Scientist: The target is a restriction endonuclease from unclassified Caudoviricetes.

Target sequence: MMEDFDELVDYALADYPVYLTIVTSKIDGKTNAEIHSLLLSQHNINYSHEYISSLWRNKIPRVIAAQAENEIVIRTYRKQGKRFKKCSRCGQIKPIHSNFFTKNKTSKDGFYSICKKCRAEIRKERKMNVGHTITSYQES

Starting binder: MSKKEKELRKFLVKEAKKAVKRIIKNKKEAGELTPEAKKELEEFIDSKFSFVGDELKEKVKKELKKQ

Structure prediction before any mutation:
């Protein structure tokens, strides 16, 4: 139903405000030009029309589906009394499951201590820092 | 519903089908694709992807029969 769909989108994209803006704008019938301007004004994000369309067709549906699956794993683990652990970076308690932690056979529980969300954030931060460092070296 | 909402629903069905195929493959390779696991997967679809209705449920049932 329309209400169930809207609730899923809001839940799944709660941590993806840029994507939520794209989805609501597309459904409202806005053009990519209008969405480009909106992303720039509301989020300080400069996405091309082509990239906006790519996100709409591919990335955003993947994120929504993944968040729905993650909610099921959380509820299943709670119902079955399976183990959760605290991410050592963000402190959030998440299932000991491959959707939330990368597998690591050398770890005691078989999974890294830092959740997948935090590892992605660290990689993004390192990419920004590498770019800044490279710019500094160019002056020598 | 709007044309763009229909498009998003189609994209979500596509991604859900990919996820179901991946889950089935992983459980089969681990020797964990039991009748109970199949029932749990169907219940997962009924509870969390109900918004796409019977279309996804029938695609999931067809995929499980292939296994």
């Amino acid at each position: 139903m329309m209400e169930d769909f809207d609730e899923l989108v809001d839940y799944a994209l709660a941590d993806y405000p840029v994507y939520l803006t794209i989805v609501t704008s597309k459904i409202d019938g806005k053009t990519n030009a209008e969405i480009h301007s909106l992303l720039l004004s509301q989020h300080n994000i400069n996405y091309s029309h082509e990239y906006i369309s790519s996100l709409w067709r591919n990335k955003i549906p993947r994120v929504i589906a993944a968040q729905a699956e993650n909610e099921i794993v959380i509820r299943t683990y709670r119902k079955q009394g399976k183990r959760f652990k605290k991410c050592s970076r963000c402190g959030q308690i998440k299932p000991i499951h491959s959707n939330f932690f990368t597998k690591n056979k050398t770890s005691k529980d078989g999974f890294y201590s830092i959740c997948k969300k935090c590892r992605a954030e660290i990689r993004k931060e390192r990419k920004m820092n590498v770019g800044h460092t490279i710019t500094s070296y160019q002056e020598s | 519903m709007s044309k763009k909402e229909k498009e998003l629903r189609k994209f979500l069905v596509k991604e859900a089908k990919k996820a179901v195929k991946r889950i089935i493959k992983n459980k089969k390779e681990a020797g964990e694709l039991t009748p109970e696991a199949k029932k749990e997967l169907e219940e997962f679809i009924d509870s969390k992807f109900s918004f796409v209705g019977d279309e996804l449920k029938e695609k999931v049932k067809k995929e499980l029969k292939k296994q």

Colleague: All structures and binding outcomes here are computer predictions, not measurements.

Scientist: What does Ile23Arg do in the binder's first helix?

Colleague: It is predicted to diminish binding. A branched hydrocarbon gives way to a long, positively charged side chain, but neither design has a reliable placement on the target, so contacts cannot explain the result. The start remains the running best.

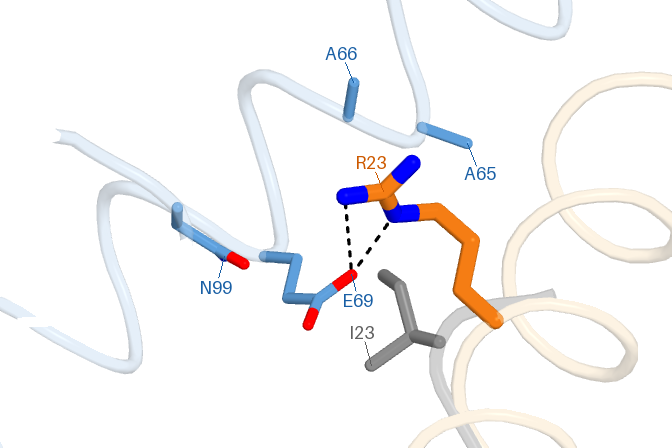
Ile23Arg near target Ala65, Glu69 and Asn99, with the old side chain gray, the new one orange and target residues blue. Throughout, dashed lines are the polar contacts of just the one model drawn; the discussion ignores those that don't recur across predictions.

Scientist: And Leu8Ile, earlier in that helix?

Colleague: This too diminishes predicted binding and is dropped. Isoleucine branches closer to the backbone and generally suits helices less well than leucine. That may matter, though how either design meets the target is uncertain.

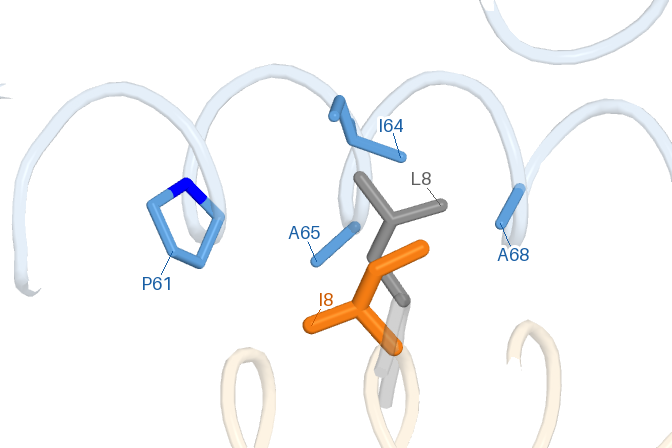
Leu8Ile overlaid near target Pro61, Ile64, Ala65 and Ala68.

Scientist: How about Phe51Val in the second helix?

Colleague: It is predicted to diminish binding relative to the start. The edit trades a broad aromatic ring for a small branched group. Without a trustworthy complex for either design, I cannot point to a lost contact.

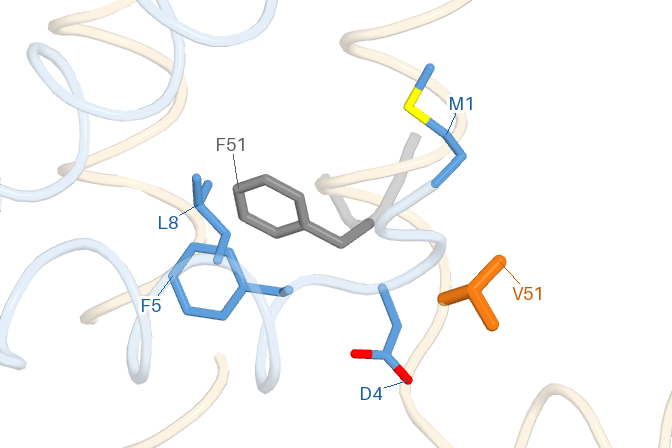
Phe51Val with target Met1, Asp4, Phe5 and Leu8.

Scientist: Back in the first helix, what comes of Glu15Met?

Colleague: Predicted binding diminishes, so the binder keeps Glu15. Methionine removes a negative charge and offers a flexible, nonpolar chain, but the binder still settles on no definite site.

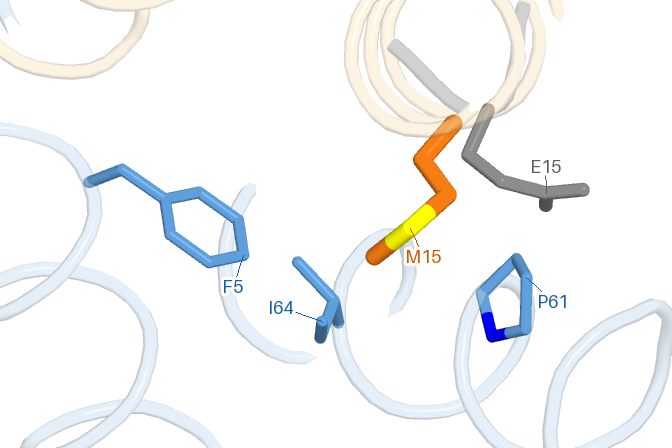
Glu15Met overlaid near target Phe5, Pro61 and Ile64.

Scientist: What about Arg9Trp in the same helix?

Colleague: That is also expected to diminish binding. Tryptophan replaces a positive charge with a large ring system that could bury surface, yet the docking stays uncertain and offers no structural explanation.

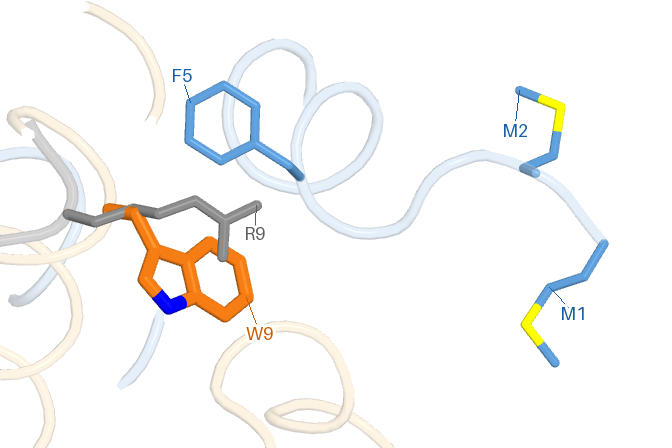
Arg9Trp with target Met1, Met2 and Phe5.

Scientist: And Glu15Trp?

Colleague: It is predicted to diminish binding, again with no dependable placement. Neither a flexible nor an aromatic hydrophobic residue improves on the binder's glutamate here, and the start is still the running best.

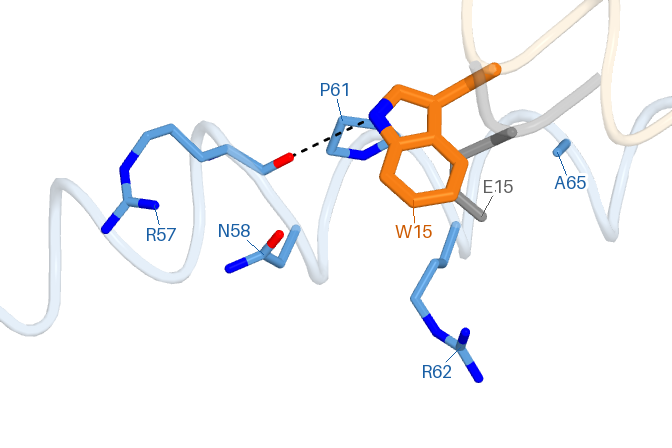
Glu15Trp with target Arg57, Pro61, Arg62 and Ala65.

Scientist: What does Lys27Phe do, toward the end of the first helix?

Colleague: It is predicted to boost binding greatly, and this design becomes the running best. With lysine, the binder has no well-defined position. Now it has one, with its Phe27 resting against target Val73, Thr76 and Tyr77. Those helical residues offer methyl groups and an aromatic ring, a surface that probably welcomes a nonpolar ring far more than a charged amine.

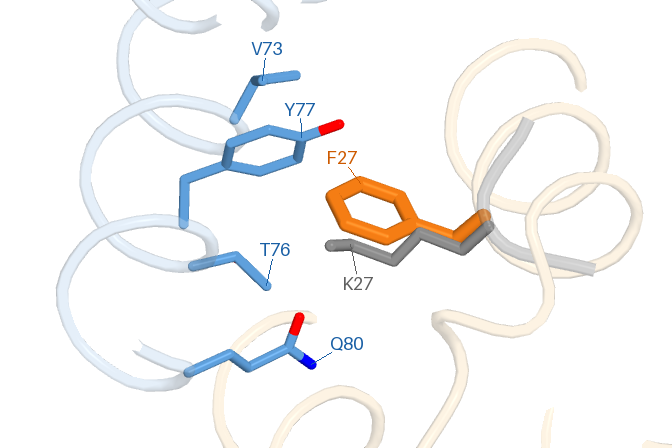
Lys27Phe overlaid near target Val73, Thr76, Tyr77 and Gln80.

Scientist: With Phe27 carried forward in the binder, how does Lys48Val fare?

Colleague: Predicted binding diminishes sharply. Lys48, in the binder's second helix, lies against target Glu71, whereas the valine design loses its reliable placement altogether. A long, positive side chain plausibly suits that acidic neighbor, and valine has neither the reach nor the charge. The lysine stays.

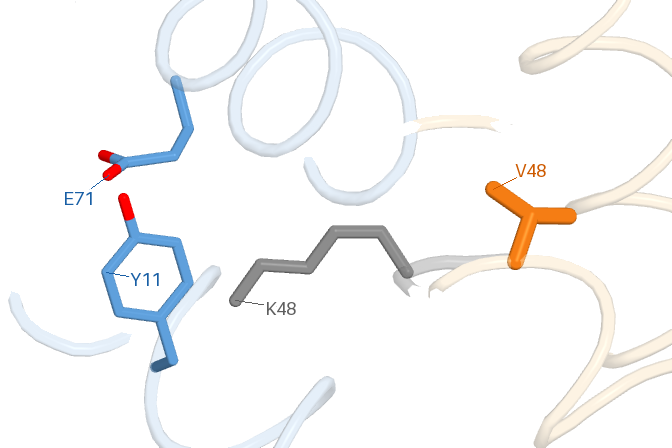
Lys48Val overlaid near target Tyr11 and Glu71.

Scientist: What about Glu7Gln, near the beginning of the first helix?

Colleague: It is predicted to diminish binding and is not kept. Both side chains hydrogen-bond to target Trp56, though the charged glutamate may be the better acceptor. Binder Phe27 also loses its contact with target Tyr77, so the cause need not be local.

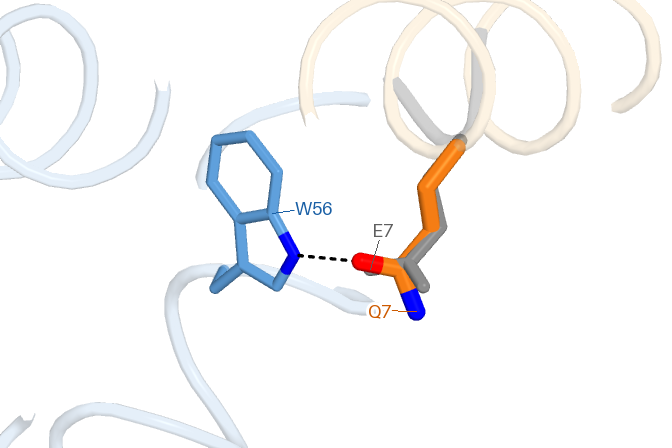
Glu7Gln with target Trp56.

Scientist: Returning to binder position 23, what happens with Ile23Trp?

Colleague: Predicted binding is essentially unchanged, so isoleucine stays. Either residue sits against target Glu69 and Ile72, and the larger ring finds no new partner. Elsewhere, gains such as binder Phe44 meeting target Ala68 may be offset by binder Arg9 and Leu12 leaving target Phe5.

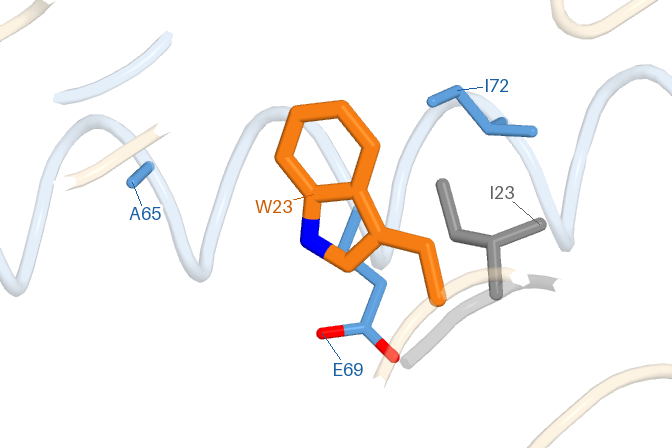
Ile23Trp with target Ala65, Glu69 and Ile72.

Scientist: How does Phe27His compare with the running best?

Colleague: It is predicted to diminish binding severely. Phenylalanine covers target Val73, Thr76 and Tyr77, but with histidine the binder no longer docks convincingly. Histidine is aromatic too, only smaller and more polar. Taken with the original lysine, this suggests that the patch needs a hydrophobic face and that a ring alone is not enough. Phenylalanine is retained.

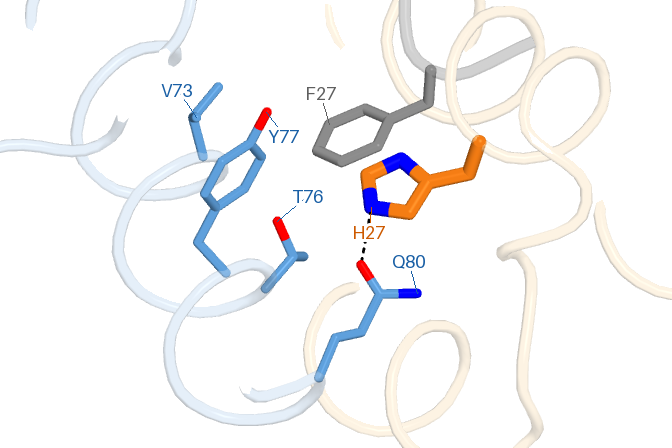
Phe27His with target Val73, Thr76, Tyr77 and Gln80.

Scientist: And Ala37Val, early in the second helix?

Colleague: Predicted binding gets a large boost. Alanine only grazes target Gln80, while valine's extra methyl groups fit against it, probably filling a gap. Binder Glu40 also gains a hydrogen bond to the same glutamine, which may contribute. The running best now carries Lys27Phe and Ala37Val.

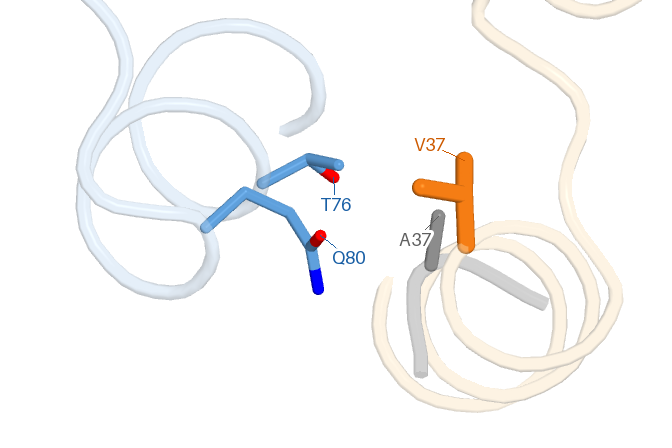
Ala37Val with target Thr76 and Gln80.

Scientist: What does Glu32Lys do in the loop between those helices?

Colleague: It is predicted to diminish binding greatly, so glutamate stays. Binder Glu32 hydrogen-bonds to target Tyr77 and lies against both that ring and target Lys82. Lysine gives these up and touches target Gln80 instead. It cannot accept a hydrogen bond, and target Lys82 may repel it. Distant contacts shift too, with binder Phe11 leaving target Trp56 and binder Arg22 no longer packing against target Glu69.

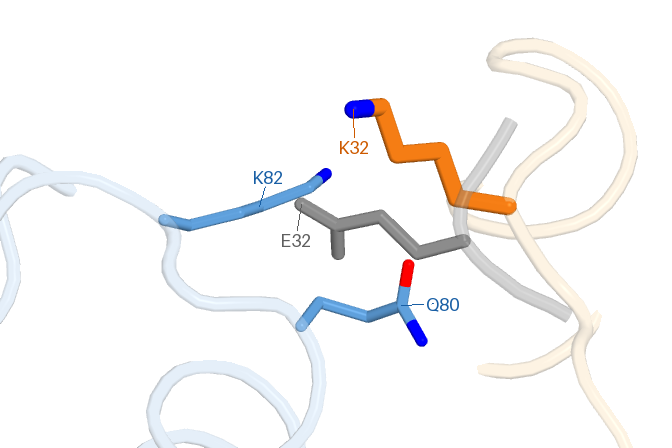
Glu32Lys overlaid near target Gln80 and Lys82.

Scientist: What about Phe51Leu in the second helix?

Colleague: Modelled binding diminishes steeply, and the edit is dropped. Binder Phe51 nestles against target Phe5 and Leu8, a good nonpolar match. Leucine instead meets target Glu3 and Asp4, acidic partners for a greasy side chain, and the binder's hydrogen bonds to target Tyr77 and Gln80 disappear. Since valine also fares worse in the starting design, the ring's size and shape probably matter.

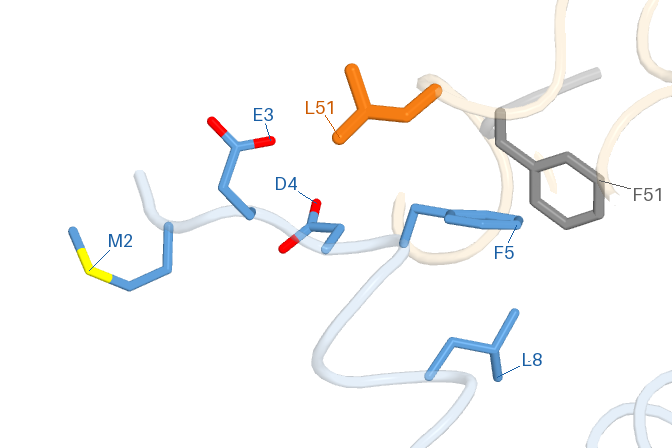
Phe51Leu with target Glu3, Asp4, Phe5 and Leu8.

Scientist: How does Glu40Tyr turn out, in the same helix?

Colleague: It is expected to diminish binding substantially. Glutamate lies along target Lys79 and Gln80 and hydrogen-bonds to the latter. Tyrosine lacks that bond and spreads over target Arg75, Thr76 and Lys79. Meanwhile, binder Leu41 and Phe44 lose target Thr76, and binder Ile45 loses target Ile72. The bulky ring may crowd its neighbors off the surface. The running best is unchanged.

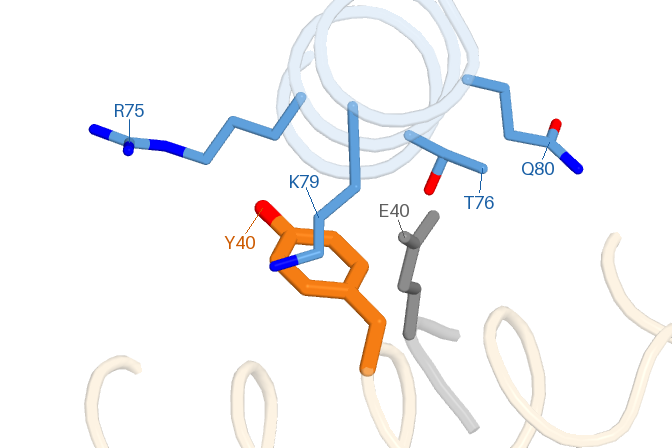
Glu40Tyr with target Arg75, Thr76, Lys79 and Gln80.

Scientist: And Ile45Leu, a little further along?

Colleague: That diminishes predicted binding, so isoleucine remains. It touches target Ile72, whereas leucine, the same size but branched differently, holds no consistent contact. New salt bridges from binder Glu32 and Glu40 to target Lys82 and Lys79, respectively, apparently do not compensate. Binder Leu41 and Phe44 also leave target Thr76, and the hydrogen bond to target Gln80 goes.

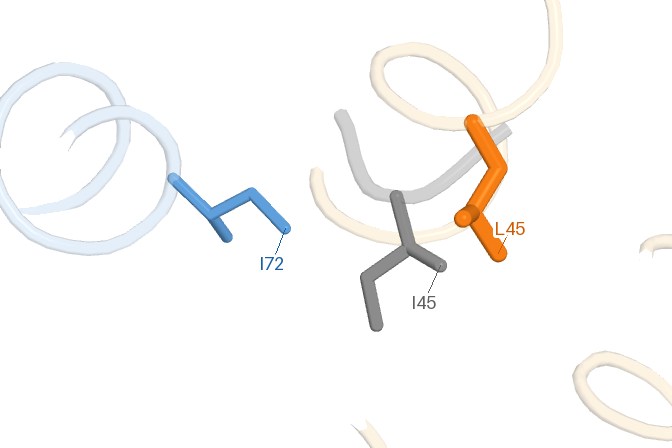
Ile45Leu with target Ile72.

Scientist: What happens next door, with Phe44Asn?

Colleague: It is predicted to boost binding and joins the running best. Phenylalanine leans on target Ile72, Arg75 and Thr76. Asparagine still packs against the first two and hydrogen-bonds to the threonine, so a compact amide may suit this partly polar spot better. Binder Phe27 also reaches target His97, although binder Glu40 loses its hydrogen bond to target Gln80 and binder Phe49 leaves target Ala65.

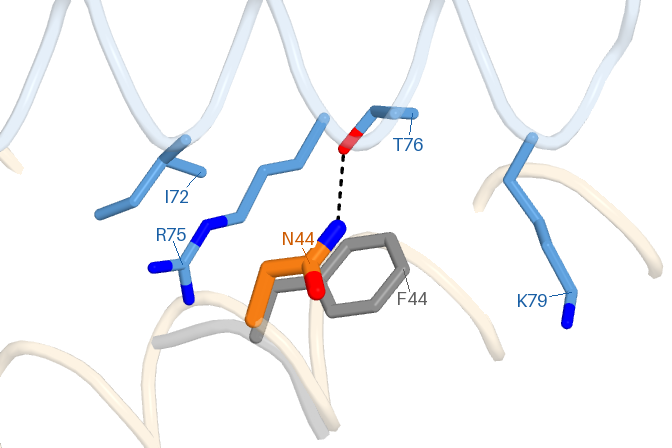
Phe44Asn with target Ile72, Arg75, Thr76 and Lys79.

Scientist: On that design, what does Glu32Ile do in the loop?

Colleague: It is predicted to diminish binding and is set aside. Isoleucine preserves the packing against target Tyr77 and Lys82 but cannot hydrogen-bond to the tyrosine. Binder Glu40 and Leu41 also lose target Thr76. With lysine faring worse here too, glutamate's hydrogen bond or negative charge probably adds something that packing alone does not.

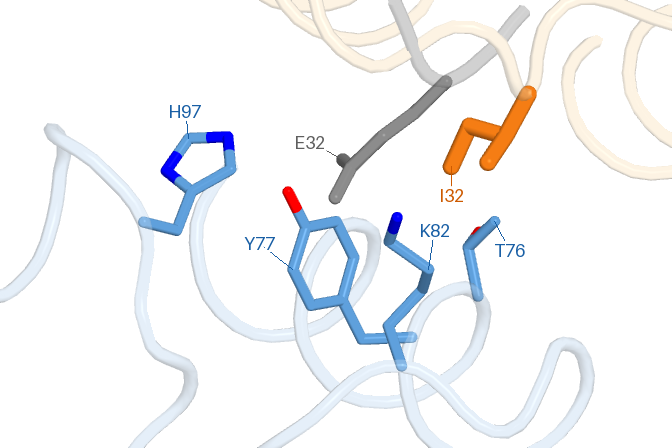
Glu32Ile with target Thr76, Tyr77, Lys82 and His97.

Scientist: Which design is best overall?

Colleague: The one combining Lys27Phe, Ala37Val and Phe44Asn. Together they are predicted to boost binding greatly over the start, with a confidently modelled interface.

Final binder: MSKKEKELRKFLVKEAKKAVKRIIKNFKEAGELTPEVKKELEENIDSKFSFVGDELKEKVKKELKKQ

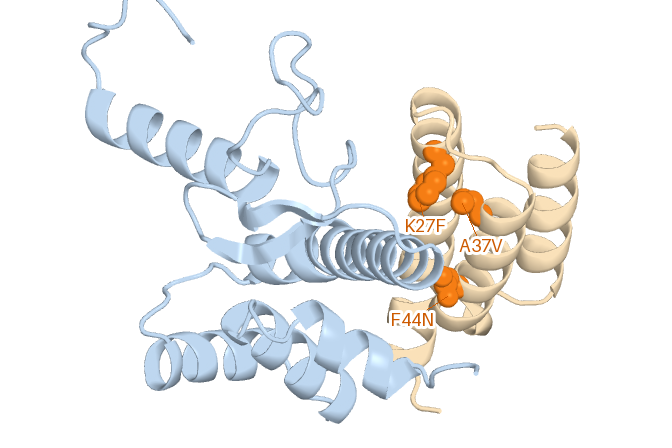
The final complex, with the target pale blue, the binder pale orange, and the Lys27Phe, Ala37Val and Phe44Asn side chains as orange spheres.

Scientist: So what does this target want from a binder?

Colleague: The predictions favor nonpolar rings at two separate patches: binder Phe27 on target Val73, Thr76 and Tyr77, and binder Phe51 on target Phe5 and Leu8. The binder's first helix adds Leu8, Phe11 and Leu12 across the surface formed by target Phe5, Trp56 and Pro61, plus a salt bridge from binder Arg22 to target Glu69, though most of these are not probed individually.

Along the second helix, they favor closely fitted side chains: valine at 37 against target Gln80, a small amide at 44 bonding to target Thr76, isoleucine at 45 on target Ile72, and lysine at 48 beside target Glu71. Glutamates are preferred at binder positions 7 and 32, where they hydrogen-bond to target Trp56 and Tyr77.

They disfavor polar residues at binder position 27, smaller aliphatic ones at 51, a bulky ring at 40, and removing or reversing the charge at 32. Extra bulk at 23 brings no predicted gain, and even conservative swaps at 7 and 45 are predicted to diminish binding.